The target was a DUF3016 domain-containing protein from Microvirga: MLPLSRRSLLIGLAGMALGSATAPARAQLFRSTQPFPQYFSSFAVDVSVLRAKQLGPFADLIAAAALDQLRISFADRIDPRGPRLVVRLTGLFLTPSPGGGGEHWRNGGGGGGGGTDSLDGEALALGPKGEILARHPQLAVLQVNRSIVDPDEPGRAIEIARNYVLWLRRQLIS

The starting binder was a 66-residue minibinder: SIFDEEDMSPEEIAKALILYLAQMKKPKRKAFIRFIFKVFSPEVRKAFKYYLEQFEEQIEEQDEQQ

This is the structural model for those sequences.
């Protein structure tokens, strides 16, 4: 597991997504005007980018949790003739300040807003030849004080993976 | 600058700005958002709007579940 950059508020965070969100991702974001399909033949989670970033143990937990949640959250949207829904996850940030975010700032205002975890990726609808029919870029965030599971890093990774899919359902399905 | 455009796409910059917002106290966020719209390029601002909408919806729901 790669440690997230502690105390680096911006550059270290963005650095964990290096090489995964380049100019092609920017072009896809601005050109993604096609409606996303409402029914899918199957679900998959692609964590290959996370594994490449030395997040192997978290990548597997995230893939399992997200896939399980996809099957639950989209159970009413299965059609064998539909495209595949692939969730590609590319960046994970687990805040080094999970409780009371002010503890890391000497003059902080106390318990105002704890740390925030994030999971970066996109949903892809793939046709039968693997062609991309639609994209939905999504950055999920979860304030750590809202977690109902163990606040350690594996539990937080599972929770944000499930939360990613819950938000994805809300974003994709009317 | 801490945001080197050659190393980061407008989309990556926007996501980094959202993560920075997430660490701020809520009253300070509005001023920072206005600053972003004043000083960043149009491409960064467009990407920032996209992720800001997602961010605000998620935070509002989480705050309502207290």
């Amino acid at each position: 597991m790669l440690p997230l950059s502690r105390r680096s508020l911006l550059i270290g965070l963005a650095g964990m997504a290096l090489g995964s969100a380049t100019a092609p991702a920017r072009a896809q974001l601005f050109r993604s005007t096609q409606p996303f399909p409402q029914y899918f033949s199957s679900f998959a989670v692609d964590v290959s980018v996370l594994r490449a970033k030395q997040l192997g143990p978290f990548a597997d937990l995230i893939a399992a949790a997200a896939l399980d949640q996809l099957r639950i959250s989209f159970a009413d949207r299965i059609d064998p003739r539909g495209p595949r829904l692939v969730v590609r996850l590319t960046g994970l940030f687990l805040t080094p300040s999970p409780g009371g975010g002010g503890e890391h700032w000497r003059n902080g205002g106390g318990g105002g807003g704890g740390g925030t975890d994030s999971l970066d990726g996109e949903a892809l609808a793939l046709g039968p030849k693997g062609e991309i029919l639609a994209r939905h870029p999504q950055l999920a965030v979860l304030q750590v004080n809202r977690s109902i599971v163990d606040p350690d890093e594996p539990g937080r990774a599972i929770e944000i993976a499930r939360n990613y899919v819950l938000w994805l359902r809300r974003q994709l399905i009317s | 600058s801490i945001f080197d455009e050659e190393d980061m796409s407008p989309e990556e910059i926007a996501k980094a700005l959202i993560l920075y917002l997430a660490q701020m106290k809520k009253p300070k966020r509005k001023a920072f958002i206005r600053f972003i719209f004043k000083v960043f390029s149009p491409e960064v601002r467009k990407a920032f709007k996209y992720y800001l909408e997602q961010f605000e919806e998620q935070i509002e729901e989480q705050d309502e579940q207290q």

The site centred on a target strand running from H136 to Q143. Nearby lay the target's strand residues T116, S118 and D120, and its helical residues L29, F30, W167 and R170. The binder laid its third helix along the central strand and also reached the target with its first. All structures and binding changes described here were computed, not measured in the lab. Each round made substitutions in the best design so far, called the template.

In round 1, swapping I18M+E43K into the starting binder was predicted to impair binding. Binder I18 had rested against target L139, while binder E43 had only grazed target F30. The variant could not be placed reliably on the target. Flexible methionine may have fitted L139 less well than branched isoleucine, but the charge reversal could also have contributed. The pair was dropped.

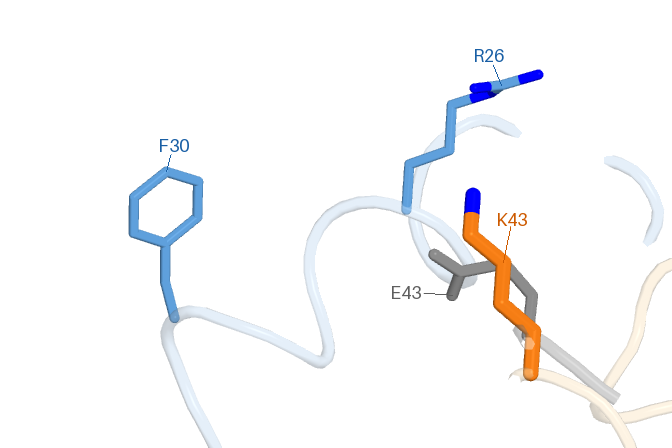
E43K beside target R26 and F30, with the old side chain in gray, the new one in orange and target residues in blue. Dashes in these pictures mark polar contacts in a single prediction; the text goes by what most predictions agree on, which may be fewer bonds.

In round 2, F55V was a predicted gain for binding. In the third helix, phenylalanine had touched target V141, whereas valine reached both L139 and V141, suggesting that a compact hydrophobic group suited this patch better. The binder shifted, and its E57 traded a hydrogen bond to target Q171 for a salt bridge with target R170. Binder K15 and I59 lost their packing against target L139 and Q143, respectively. This variant became the template.

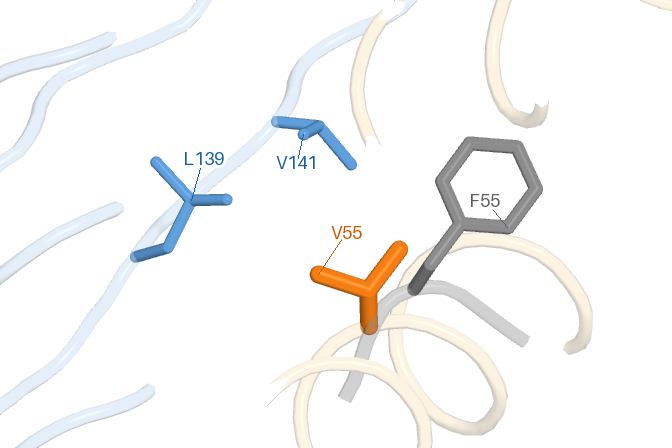
F55V with target L139 and V141.

The D7E+Y50R variant of round 3 was modelled as a far weaker binder than the template and was discarded. Binder D7, in a loop, had no lasting contact. Binder Y50, in the third helix, had lain against target P137 and hydrogen-bonded to its backbone. No dependable binding arrangement emerged, and losing the tyrosine seemed the likelier cause, although this round did not separate the two changes.

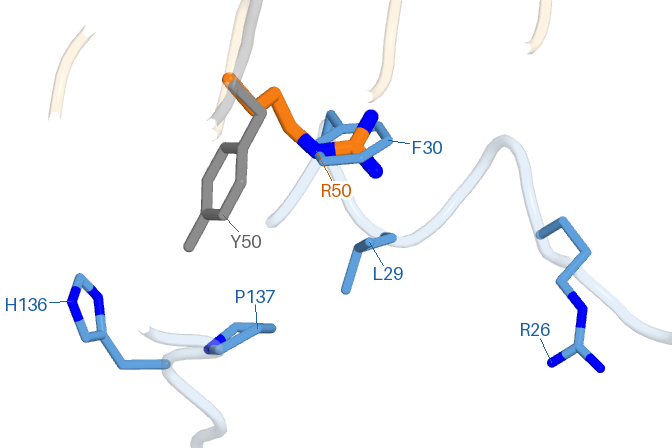
Y50R overlaid on the earlier pose, with target R26, L29, F30, H136 and P137.

Introduced in round 4, Q58I severely compromised the predicted affinity. Binder Q58, also in the third helix, had hydrogen-bonded to the backbone of target L139 and V141 while touching A140, V141 and W167. A glutamine amide can both donate and accept hydrogen bonds, matching the exposed carbonyl and NH groups of a strand. Isoleucine can do neither, which may explain why the variant had no well-defined position. Q58 stayed.

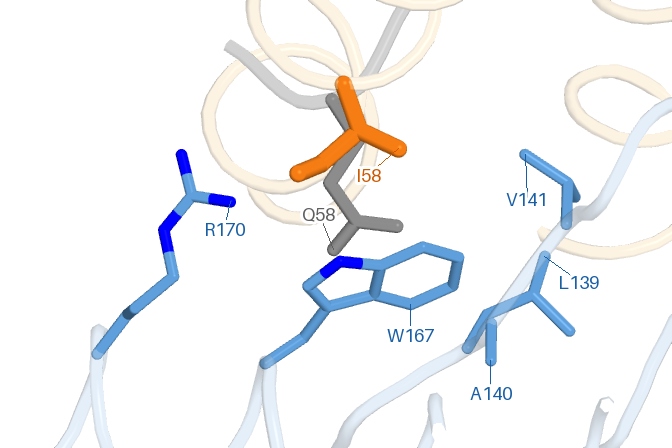
Q58I with target L139, A140, V141, W167 and R170.

In round 5, the Q54H variant was expected to bind much worse. One helical turn before Q58, binder Q54 had hydrogen-bonded to the backbone of target P137 and L139 and leaned on Q138. With histidine, the binder's placement became uncertain. Its ring can form hydrogen bonds too, but presumably lacked the reach and geometry of glutamine. The template was unchanged.

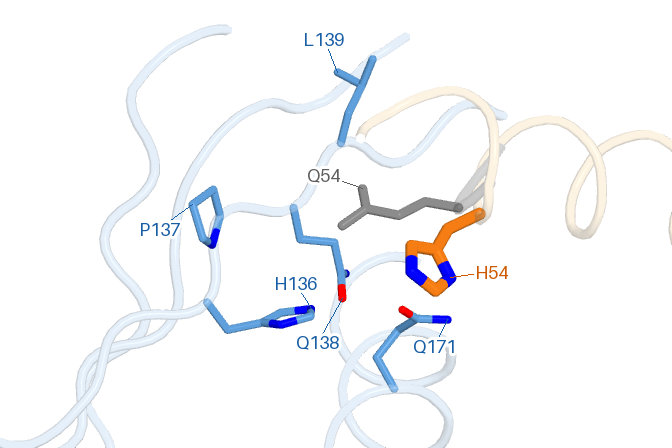
Q54H overlaid on the earlier pose, with target H136, P137, Q138, L139 and Q171.

Swapped into the template in round 6, Q58M+D63S sharply impaired computed binding. Binder D63 had formed a hydrogen bond with target Q143, and the variant's position was too uncertain to assign new contacts. Methionine is about as long as glutamine but has no amide, so the result fitted a need for hydrogen bonding at position 58, though D63S may have added to the loss. Neither was kept.

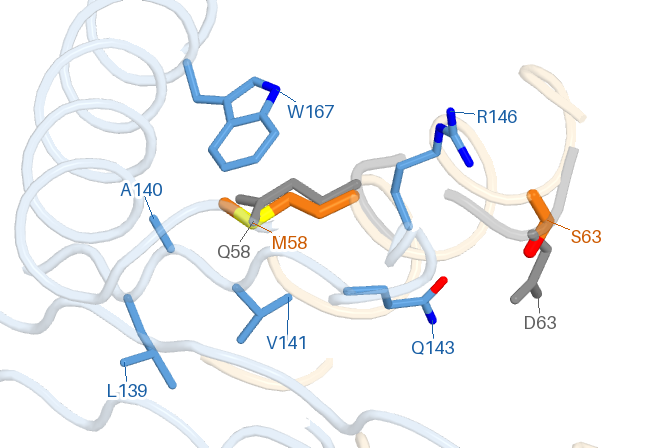
Q58M+D63S with target L139, A140, V141, Q143, R146 and W167.

In round 7, Y50M+Q66D was a predicted loss for binding and was set aside. Binder Q66, at the chain's end, had no stable partner in the template, and the variant gave no trustworthy complex. Methionine could offer target P137 a hydrophobic surface, but it lacked the ring and hydroxyl of binder Y50, a plausible reason for the decline.

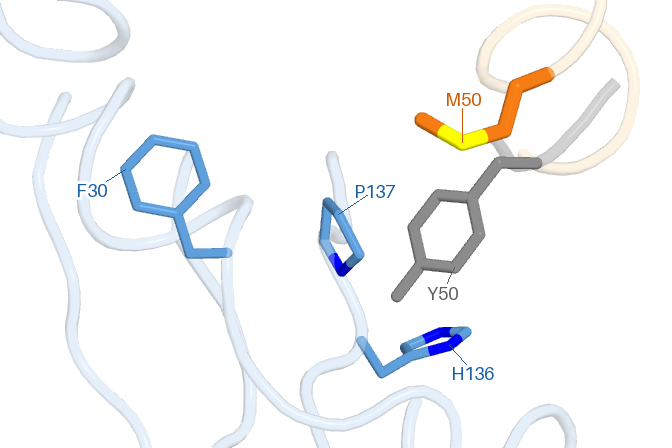
Y50M with target F30, H136 and P137.

Round 8's A47G+Y50D variant was computed to be a far weaker binder than the template. Binder A47 had made no persistent contact, and the variant could not be positioned with confidence. Short, charged aspartate was probably a poor replacement for tyrosine against target P137, while glycine may have loosened the third helix. Both were dropped.

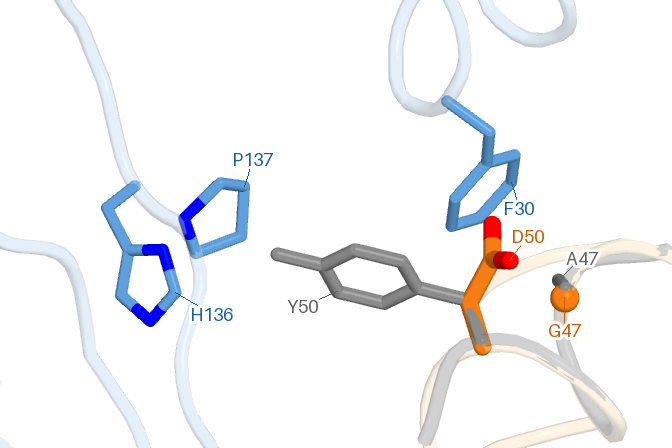
A47G+Y50D overlaid on the earlier pose, with target F30, H136 and P137.

Introduced in round 9, Q58E gave a greatly reduced predicted affinity and was rejected. No reliable contacts replaced the bonds to target L139 and V141. Glutamate has nearly the shape of glutamine, but its charged side chain cannot donate a hydrogen bond to a backbone carbonyl. This suggested that the strand needed the amide itself, and that similar size and polarity were insufficient.

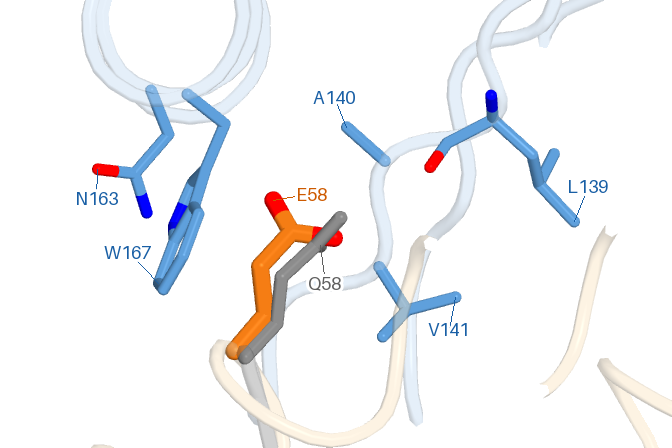
Q58E overlaid on the earlier pose, with target L139, A140, V141, N163 and W167.

In round 10, K38V+K46E was a large gain for modelled binding. Binder position 38, in the second helix, had no steady contact before or after. In the third helix, K46 had none in the template, but E46 settled against target F30. As the binder shifted, its A22 met target V141 and its Q23 lost a hydrogen bond to the backbone of target T116. The new packing or the removal of positive charge may have helped, but neither substitution was tested alone. Both entered the template.

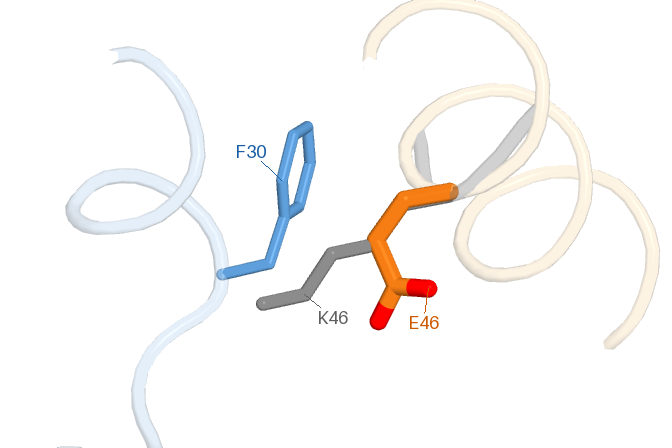
K46E with target F30, the old binder overlaid on the new pose.

The F40L variant of round 11 was expected to bind about as well as the template. Neither side chain at this binder loop position held a steady contact. Binder A22 moved from target V141 to T116, and binder Q23 regained its bond to the T116 backbone, with no evident net benefit. F40 was retained.

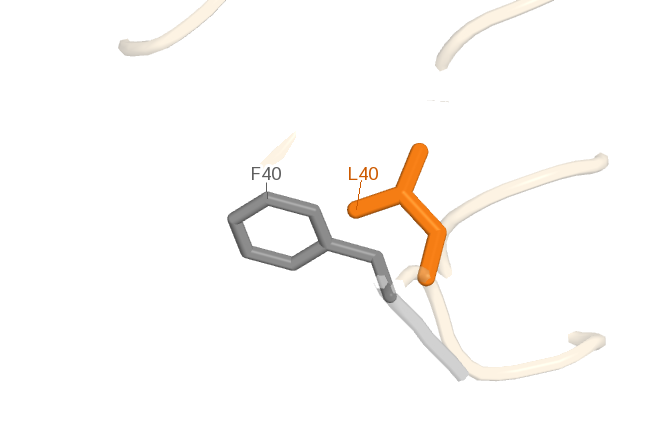
F40L, the old binder overlaid on the new pose, with no target residue near enough to draw.

Swapped in during round 12, E11V+E57P boosted predicted binding. In the binder's first helix, E11 had brushed target P137, and V11 instead brushed target L29. In the third, P57 lay against target W167, as E57 had. Proline often strains a helix, but its ring can sit favorably on tryptophan. Although the pose shifted, the contacts did not clearly explain the gain or show which change supplied it. The pair was carried forward.

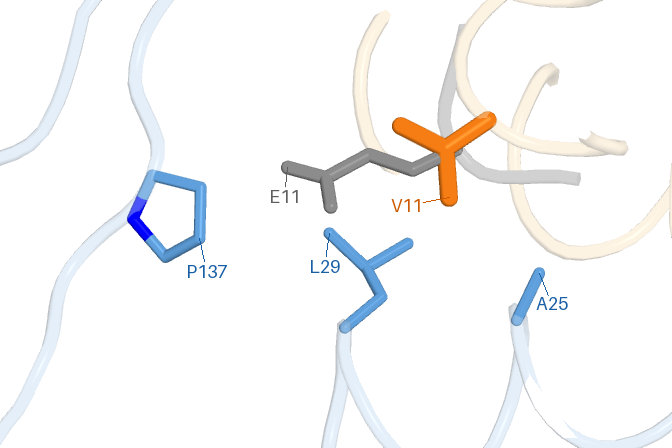
E11V with target A25, L29 and P137.

In round 13, L19I+Q65A was binding-neutral in the prediction. In the first helix, binder L19 had lightly touched target S118, L139 and V141, whereas I19 packed against S118 alone. Binder Q23 again bonded to the backbone of target T116, and binder position 65 stayed unengaged. The pair was not adopted.

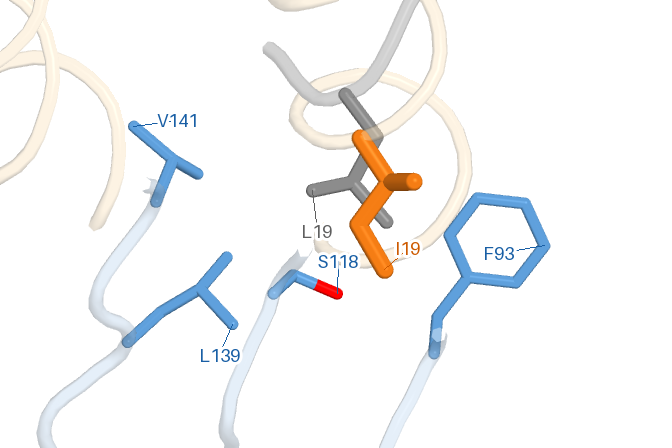
L19I with target F93, S118, L139 and V141.

The A47S variant of round 14 was little different from the template in computed binding and was not kept. Neither small residue engaged the target from this third-helix position. The bond between binder Q23 and target T116 returned once more without a gain, suggesting that it mattered little.

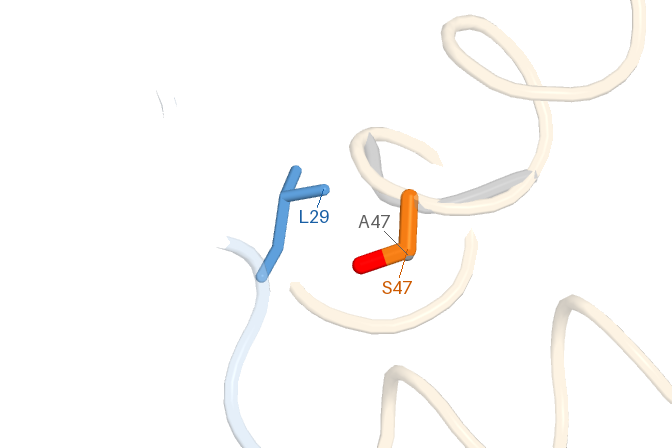
A47S with target L29, the old binder overlaid on the new pose.

Introduced in round 15, Q58L badly compromised the modelled affinity. Leucine still touched target V141, but the backbone hydrogen bonds to L139 and V141 and the contact with W167 were gone. Binder V55 also left target L139. New contacts from binder K15 to target L139 and from binder L19 to target F93 apparently could not compensate, and the template kept its glutamine.

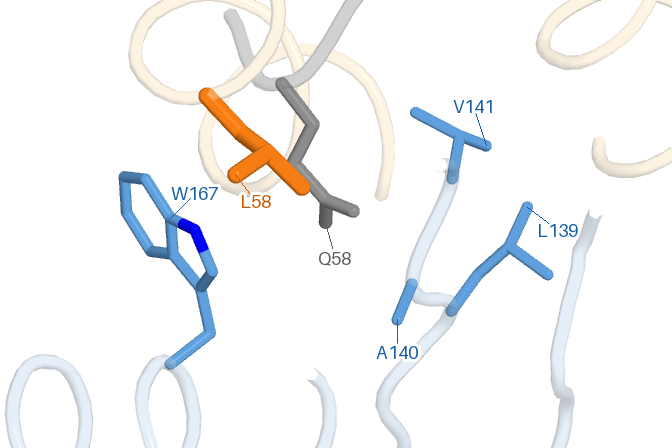
Q58L with target L139, A140, V141 and W167.

In round 16, the V44T+Q65A variant was predicted to bind about equally well. Both third-helix positions lacked stable target contacts before and after, which probably explained the tolerance despite a shift in pose. The template stood.

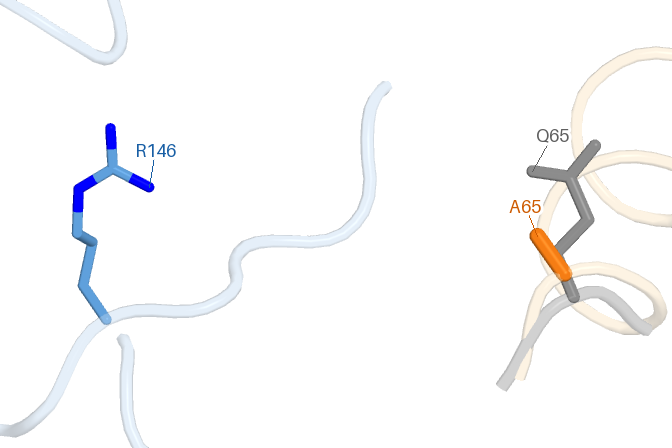
Q65A with target R146.

Swapped into the template in round 17, Y50R greatly impaired predicted binding and was rejected. Tyrosine had contacted target F30 and P137 and bonded to the P137 backbone. Arginine held no lasting contact, and neighbouring binder Y51 lost its own contact with P137. Tested alone here, Y50R supported the inference that it had driven the loss in round 3.

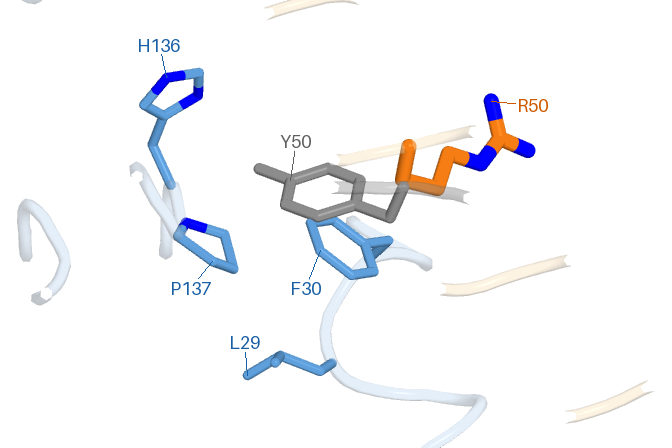
Y50R with target L29, F30, H136 and P137.

The best design was the round 12 template, carrying E11V+K38V+K46E+F55V+E57P, which had a confidently modelled interface and was predicted to bind far better than the start: SIFDEEDMSPVEIAKALILYLAQMKKPKRKAFIRFIFVVFSPEVREAFKYYLEQVEPQIEEQDEQQ

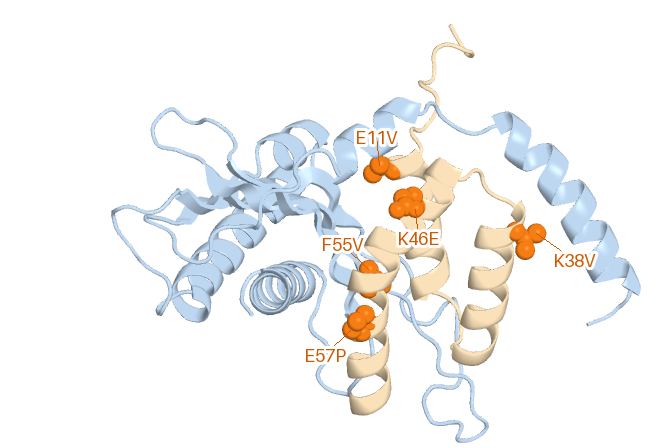
The final complex, with the target in pale blue, the binder in pale orange and side chains that differ from the start as orange spheres.

For this target, the predictions favored a helix whose side chains hydrogen-bonded along the strand backbone from P137 to Q143. Binder Y50, Q54, Q58 and Q62 formed that ladder, although Q62 was never varied. Position 50 favored tyrosine's ring and hydroxyl, positions 54 and 58 the glutamine amide, and position 55 a compact hydrophobic residue against target L139 and V141. Untested salt bridges flanked this core, from binder K15 to target D120 and from binder E61 to target R170. Binder V38 with E46, and V11 with P57, were favored as pairs, while the changes at positions 19, 40, 44 and 65 offered little. Above all, the predictions argued against replacing the binder's Y50, Q54 or Q58, even with side chains of similar size or polarity.